# Side-chain changes in a minibinder against an Atopobiaceae HIRAN domain-containing protein

A phenylalanine marked the modelled binding site on the target, a HIRAN domain-containing protein from Atopobiaceae. It belonged to a largely helical stretch of prolines, tyrosines, leucine and aspartates, beside strands that presented a histidine and another aspartate. An 89-residue minibinder faced this surface with its first two helices.

Target sequence: MYSPTKLVDSFVISGLPYYDAPLIFDQLKLGSDLTIVPERDNPYDPEALALYSNNNKLGFIPKESNSLWSTLLFYGHQNIITCKITQLSDHHGHLLVKAGLYVIDAR

Starting binder: MSGKEKKEVEKAVKAFKRFVKRVIRKVRRKAKRTKDPRKKKVYMEGYDKLARIFWRFGKKEPNITVEETKEFKEEVKREYREAMKEAKQ

Modelled complex:
Amino acid sequence: MYSPTKLVDSFVISGLPYYDAPLIFDQLKLGSDLTIVPERDNPYDPEALALYSNNNKLGFIPKESNSLWSTLLFYGHQNIITCKITQLSDHHGHLLVKAGLYVIDAR
Amino acid sequence: MSGKEKKEVEKAVKAFKRFVKRVIRKVRRKAKRTKDPRKKKVYMEGYDKLARIFWRFGKKEPNITVEETKEFKEEVKREYREAMKEAKQ
């Protein structure tokens, strides 16, 4: 029996214009799963968490939001966390992508 | 729209997407490889303008015509030429 997931955090993907989104935005859908990839050797932020759609890097979980999730992933709790696209919109002629982090509610 | 017309649009759209992605990748590579801060800024601005053109195309795509697709292609060519010209200065 699967426990339901609950939305715990929501954010605008950071750095979106600088990665692959401008090349693959037509492949992005609401509800699509994103893969969280820690960048522990990142010299600017050892807690950096990159986000991928398939093999395309979209950007990062914002620095102000990433410490909890980086810690949970460091200790191997990736199986309780899901990241999904929650919004695709136009912001002043740019693609804006919001994502949500969901956690299994085992209560 | 007839089946022939729909197929013609799909072909034009596929060709345009391949073309614009190739141009965007090329400009992004130039921006990454250039050491000159002025040229780097020019290439990054060109990349941004090209990305915006492709985004506008994407919003129009569900109802786009072959002629509109050709107009987007010319816009891409123009912005690429302007970026390359400005980088030479």
């Amino acid at each position: 029996m699967y426990s339901p997931t609950k939305l715990v955090d929501s954010f605008v993907i950071s750095g979106l214009p600088y990665y692959d989104a401008p090349l693959i935005f037509d492949q992005l859908k609401l509800g699509s799963d994103l893969t969280i990839v820690p960048e522990r050797d990142n010299p600017y932020d050892p807690e950096a968490l990159a986000l991928y759609s398939n093999n395309n890097k979209l950007g990062f979980i914002p620095k102000e939001s990433n410490s909890l999730w980086s810690t949970l992933l460091f200790y191997g709790h990736q199986n309780i966390i899901t990241c999904k696209i929650t919004q695709l919109s136009d912001h002043h002629g740019h693609l804006l992508v919001k994502a949500g982090l969901y956690v299994i509610d085992a209560r | 729209m007839s089946g022939k017309e729909k197929k013609e649009v799909e072909k034009a759209v596929k060709a345009f997407k391949r073309f614009v992605k190739r141009v965007i990748r090329k400009v992004r590579r130039k921006a990454k490889r250039t050491k000159d801060p002025r040229k780097k800024k020019v290439y990054m601005e060109g990349y941004d303008k090209l990305a915006r053109i492709f985004w506008r195309f994407g919003k129009k795509e569900p109802n786009i015509t072959v002629e509109e697709t050709k107009e987007f292609k010319e816009e891409v060519k123009r912005e690429y030429r302007e970026a390359m010209k400005e980088a030479k200065q």

Structures and effects alike were computed rather than measured, each effect by comparing predicted interfaces. Every round altered the template, meaning the best design up to that point, and was judged against it. Residues belong to the binder unless assigned to the target.

## Round 1: D48E and F54Y

The main point about D48E with F54Y was that the pair weakened the predicted interaction. On helix 2, D48 had only grazed target H94, while F54 had rested against target L23 and F25. The variant could not be placed reliably. A hydroxyl added to a nonpolar contact may have been costly, but the two changes were not separated.

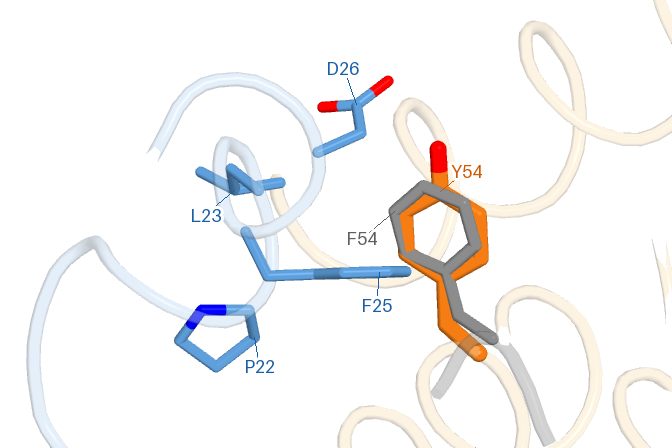
F54Y near target P22, L23, F25 and D26, with the old side chain in gray, the new one in orange and target residues in blue. The close-ups each come from a single predicted structure, whose polar contacts are dashed; some don't hold up in repeat predictions, and the text doesn't count them.

## Round 2: I24L and R25M

Following I24L and R25M, the binder was predicted to hold the target more tightly. Both helix 1 positions stayed against target L23, and L24 also reached target P22. Elsewhere, K21 exchanged a hydrogen bond to the backbone of target L23 for a salt bridge with target D26, and R28 gained contact with target Y19. Y47 lost its hydrogen bond to the backbone of target P17 but met target P22, while F54 parted from target L23.

Leucine and methionine plausibly fitted this nonpolar patch better, although neither could be credited alone. Both entered the template.

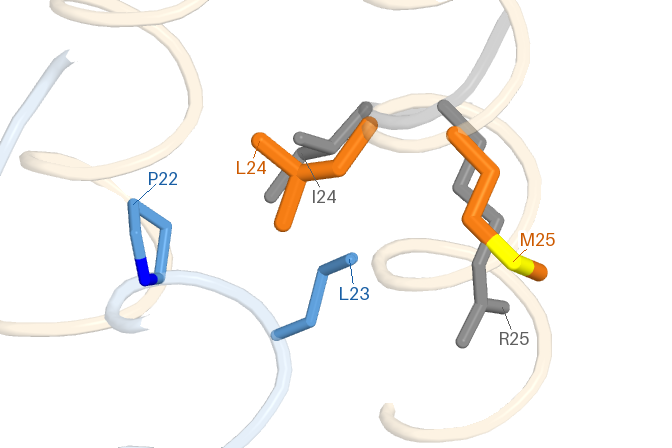
I24L and R25M beside target P22 and L23.

## Round 3: R52L

The sequence containing R52L bound far more loosely in the prediction. R52, on helix 2, had lain against target H94 and formed a hydrogen bond with it. Leucine is shorter and has no polar group, which may explain why no dependable complex emerged.

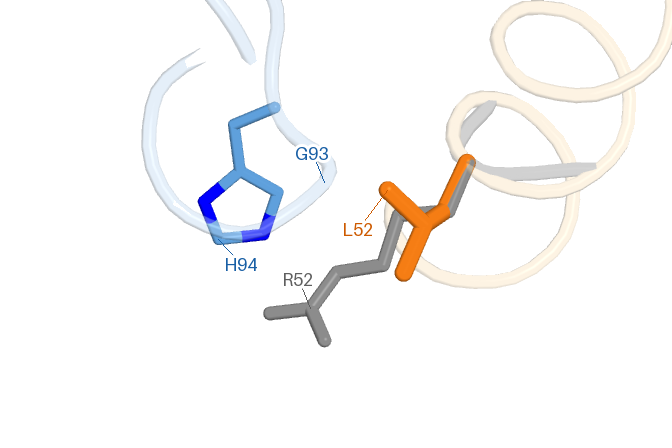
R52L overlaid on the template's pose, with target G93 and H94.

## Round 4: K17G

What mattered about K17G was that it greatly weakened the modelled interaction. K17, on helix 1, had formed a salt bridge with target D26, and the variant's placement was uncertain. Glycine removes that charge and also tends to destabilize helices, so either effect could have contributed.

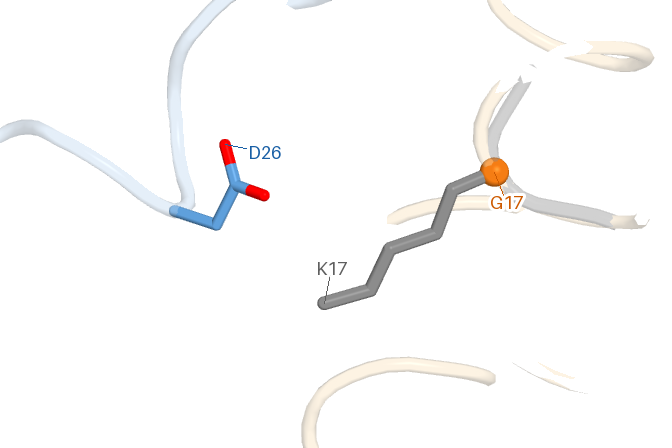
K17G superimposed on the template's pose, near target D26.

## Round 5: K59R

After K59R, the binder was expected to bind about as tightly as the template. At this helix 2 position, arginine reproduced both the packing and the salt bridge that lysine had made with target D90, suggesting that either long, positive side chain served. The template retained K59.

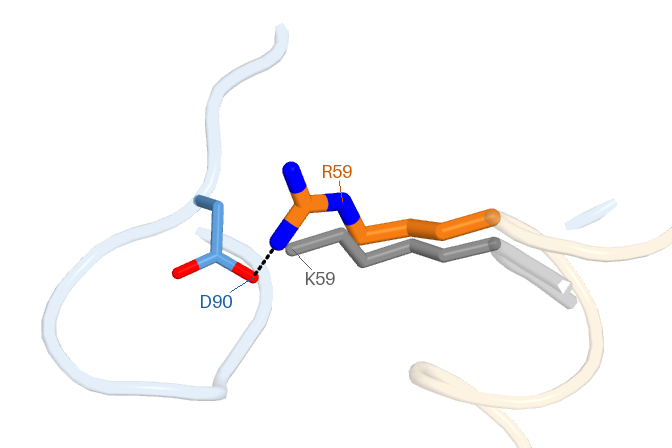
K59R beside target D90.

## Round 6: A51V

The sequence carrying A51V was computed to bind much more loosely. The methyl group of A51, on helix 2, had sat against target P22, whereas valine yielded no trustworthy binding geometry. The helix probably passed too close to the proline to admit a branched side chain.

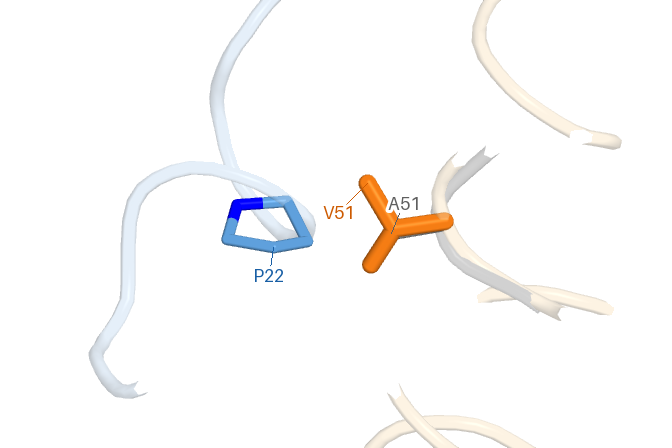
A51V overlaid on the template's pose, next to target P22.

## Round 7: Y47H

The notable thing about Y47H was that it sharply weakened the predicted interaction. From helix 2, Y47 had touched target P17, Y18 and P22 and hydrogen-bonded to the backbone of target Y19. Histidine kept only the contact with target P22. Its smaller ring apparently could neither cover the same surface nor reach that backbone.

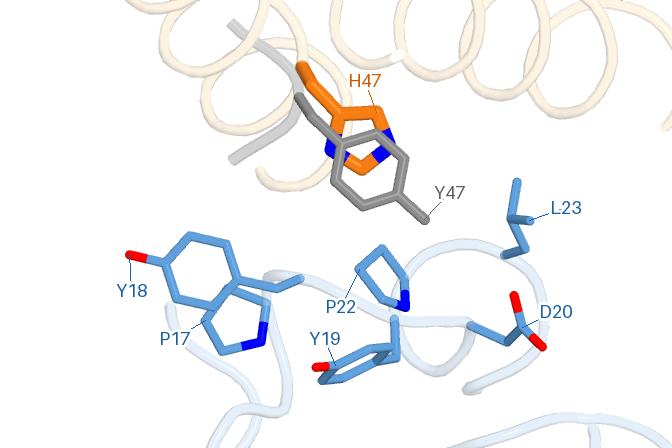
Y47H among target P17, Y18, Y19 and P22.

## Round 8: R52Y

Following R52Y, the binder was predicted to bind far less tightly. Tyrosine gave up the arginine's hydrogen bond and packing with target H94, instead hydrogen-bonding to target D90 and lying against target D90 and G93. D48 gained a hydrogen bond to target H94, W55 left that histidine and met target L88, and K59 lost its packing with target D90. The new contacts seemingly did not compensate for the arrangement that arginine had supported.

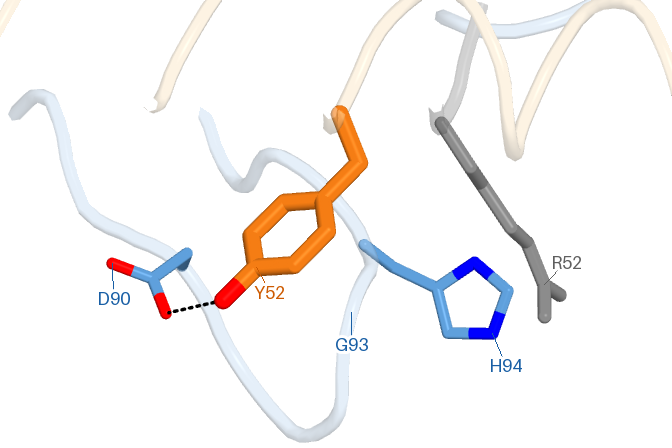
R52Y with target D90, G93 and H94.

## Round 9: A51G

The sequence containing A51G bound more tightly in the model. Alanine had pressed on target P22, which glycine scarcely reached. The salt bridge from K21 to target D26 and the packing of R28 on target Y19 also disappeared, so the contacts did not explain the gain. Taken with A51V, the result suggested that less bulk suited the space opposite the proline. G51 was carried forward.

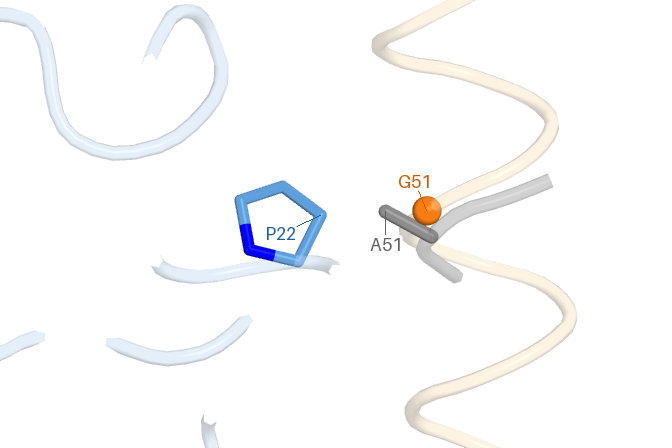
A51G opposite target P22.

## Round 10: D48Y

The main point about D48Y was that it greatly weakened the computed interaction. In this template D48 only skimmed target P17 and Y18, whereas tyrosine lay against target P17, F25 and H94. Added contact did not account for the loss, though the ring may have disturbed how helix 2 settled on the target.

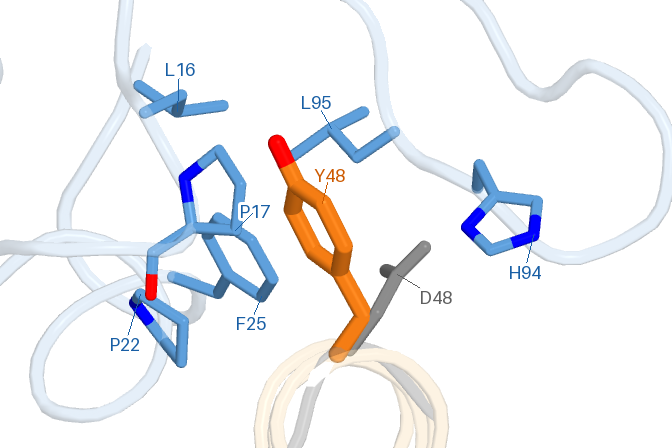
D48Y with the earlier binder laid onto the new pose, near target P17, F25 and H94.

## Round 11: K21M

After K21M, the binder was expected to hold the target much less tightly. K21 had made only glancing contact with target L23 in this template, which did little to explain why the variant lacked a reliable pose. Methionine is similar in length but neutral, so the positive charge near target D26 may have mattered even without a direct salt bridge.

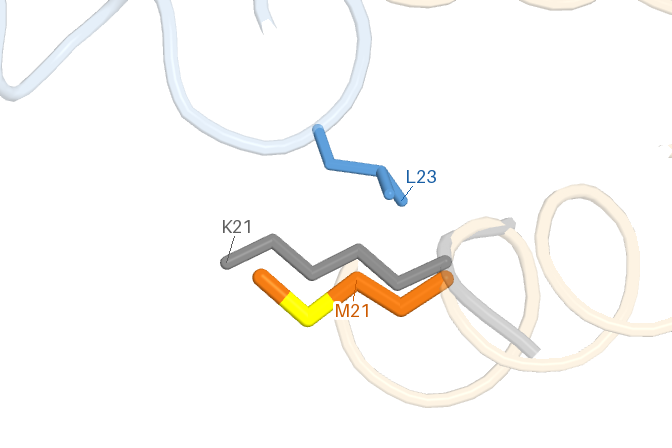
K21M superimposed on the template's pose, beside target L23.

## Round 12: W55L

The sequence carrying W55L was predicted to bind far more loosely. W55, on helix 2, had spanned target F25, D90, H94 and L95 and hydrogen-bonded to the aspartate. Leucine still touched target F25, H94 and L95 but no longer engaged target D90, against which K59 also ceased to pack. Nonpolar contact alone thus seemed a poor substitute for the broad indole ring and its hydrogen-bond donor.

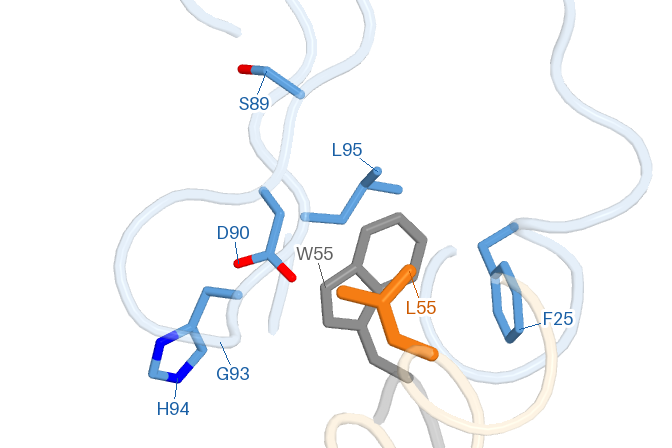
W55L among target F25, D90, H94 and L95.

## Round 13: Y47V

What mattered about Y47V was that it severely weakened the modelled interaction. Y47 had rested on target Y18 and P22 while bonding to the backbone of target Y19, and with valine the binder could not be positioned with confidence. As with histidine, the likely cause was the loss of tyrosine's reach and hydroxyl.

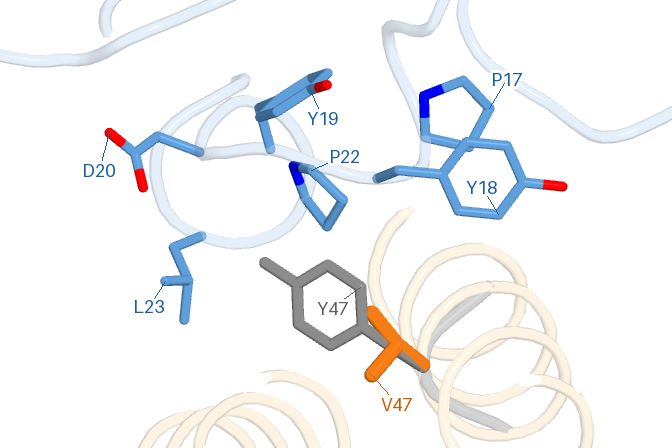
Y47V overlaid on the template's pose, with target Y18, Y19 and P22.

## Round 14: R28K and W55T

Following R28K and W55T, predicted binding was far weaker. R28, on helix 1, had combined a salt bridge to target D20 with a hydrogen bond to the backbone of target Y19, while W55 had linked target F25 to the strand residues. No credible pose remained. Lysine keeps the charge but lacks arginine's forked set of donors, and threonine is much smaller than tryptophan. Given W55L, the loss of tryptophan could have sufficed, leaving the cost of R28K unknown.

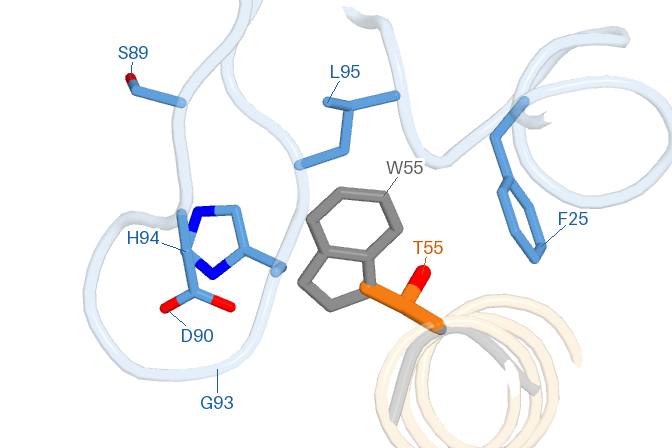
W55T superimposed on the template's pose, with target F25, D90, H94 and L95.

## Round 15: G58L

The sequence containing G58L was computed to bind more tightly. Glycine on helix 2 had hardly reached target F25, whereas leucine lay against both target F25 and D26, probably filling vacant space. K21 regained its salt bridge with target D26, and R28 gained packing with target Y19 and D20, although W55 lost contact with target H94. L58 joined the template.

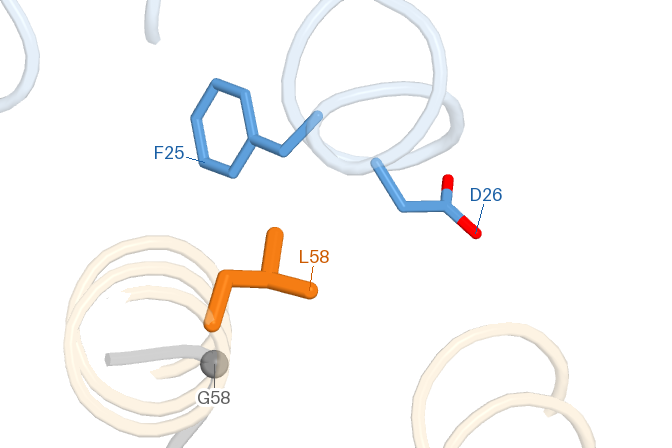
G58L beside target F25 and D26.

## Round 16: K21Y

The notable thing about K21Y was that it greatly weakened the predicted interaction. Tyrosine removed the charge that had paired with target D26, and the resulting complex was too uncertain to interpret. Together with K21M, this pointed to a preference for positive charge here.

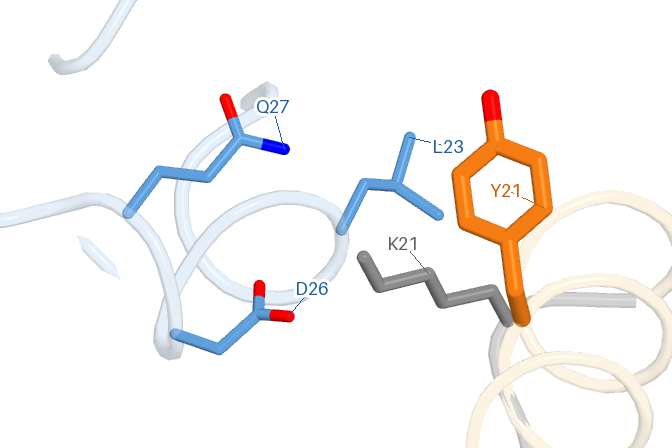
K21Y overlaid on the template's pose, near target L23, D26 and Q27.

## Round 17: L24K and K59R

After L24K and K59R, the binder was expected to bind much less tightly. L24 had covered target P22 and L23, and K59 had paired with target D90, but the variant had no well-defined placement. Because K59R alone had made little difference in an earlier template, the likelier cause was the charge that L24K brought to a nonpolar patch.

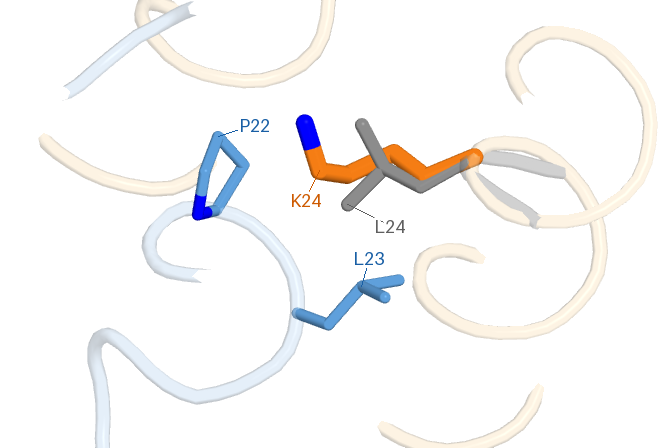
L24K superimposed on the template's pose, beside target P22 and L23.

## Round 18: L58D and K59H

The sequence carrying L58D and K59H bound far more loosely in the prediction. L58 had rested on target F25 and D26, and K59 had formed a salt bridge with target D90. The variant gave no dependable pose. Aspartate may have been repelled by target D26, and a mostly neutral histidine would pair poorly with target D90, but their shares of the loss could not be separated.

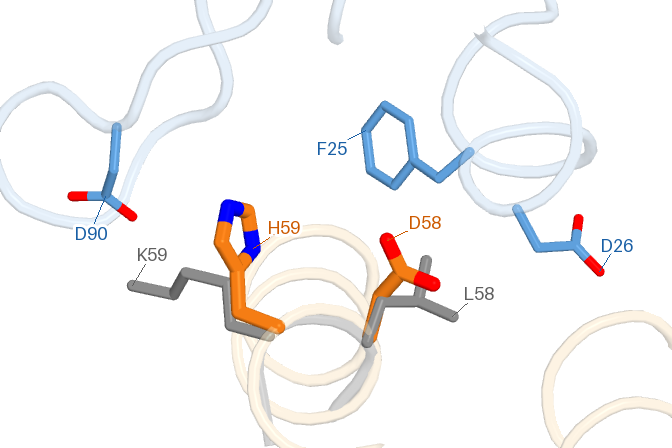
L58D and K59H overlaid on the template's pose, with target F25, D26 and D90.

## The design with I24L, R25M, A51G and G58L

The best design was the template from round 15. Its interface was modelled with confidence, and its predicted binding ranked far above that of the starting binder.

Final binder: MSGKEKKEVEKAVKAFKRFVKRVLMKVRRKAKRTKDPRKKKVYMEGYDKLGRIFWRFLKKEPNITVEETKEFKEEVKREYREAMKEAKQ

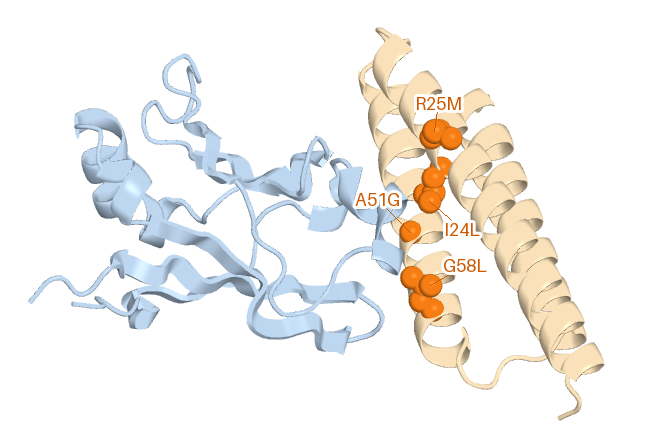
The whole final complex, with the target in pale blue, the binder in pale orange and side chains that differ from the start as orange spheres.

The predictions favored nonpolar cover over the target's helical stretch, with L24 and M25 on the patch formed by target P22 and L23, and F54 and L58 against target F25. M44 lay on target Y18 but was never varied. Large aromatic side chains able to donate a hydrogen bond were preferred at two positions: Y47, reaching the backbone of target Y19, and W55, spanning target F25, L95 and D90.

Around this core, the predictions favored arginine at 52 against target H94 and positive charges facing the target's aspartates. These were K21 for target D26, lysine or arginine at 59 for target D90, and R28, never changed alone, for target D20. Lysine was also preferred to glycine at 17, although its salt bridge was not among the final contacts. Position 51 fared best with the smallest residue. The predictions disfavored added bulk at 48 or 51, smaller side chains at 47 or 55, neutral replacements at 21 or 52 and, on the evidence of paired changes, charged residues at 24 or 58.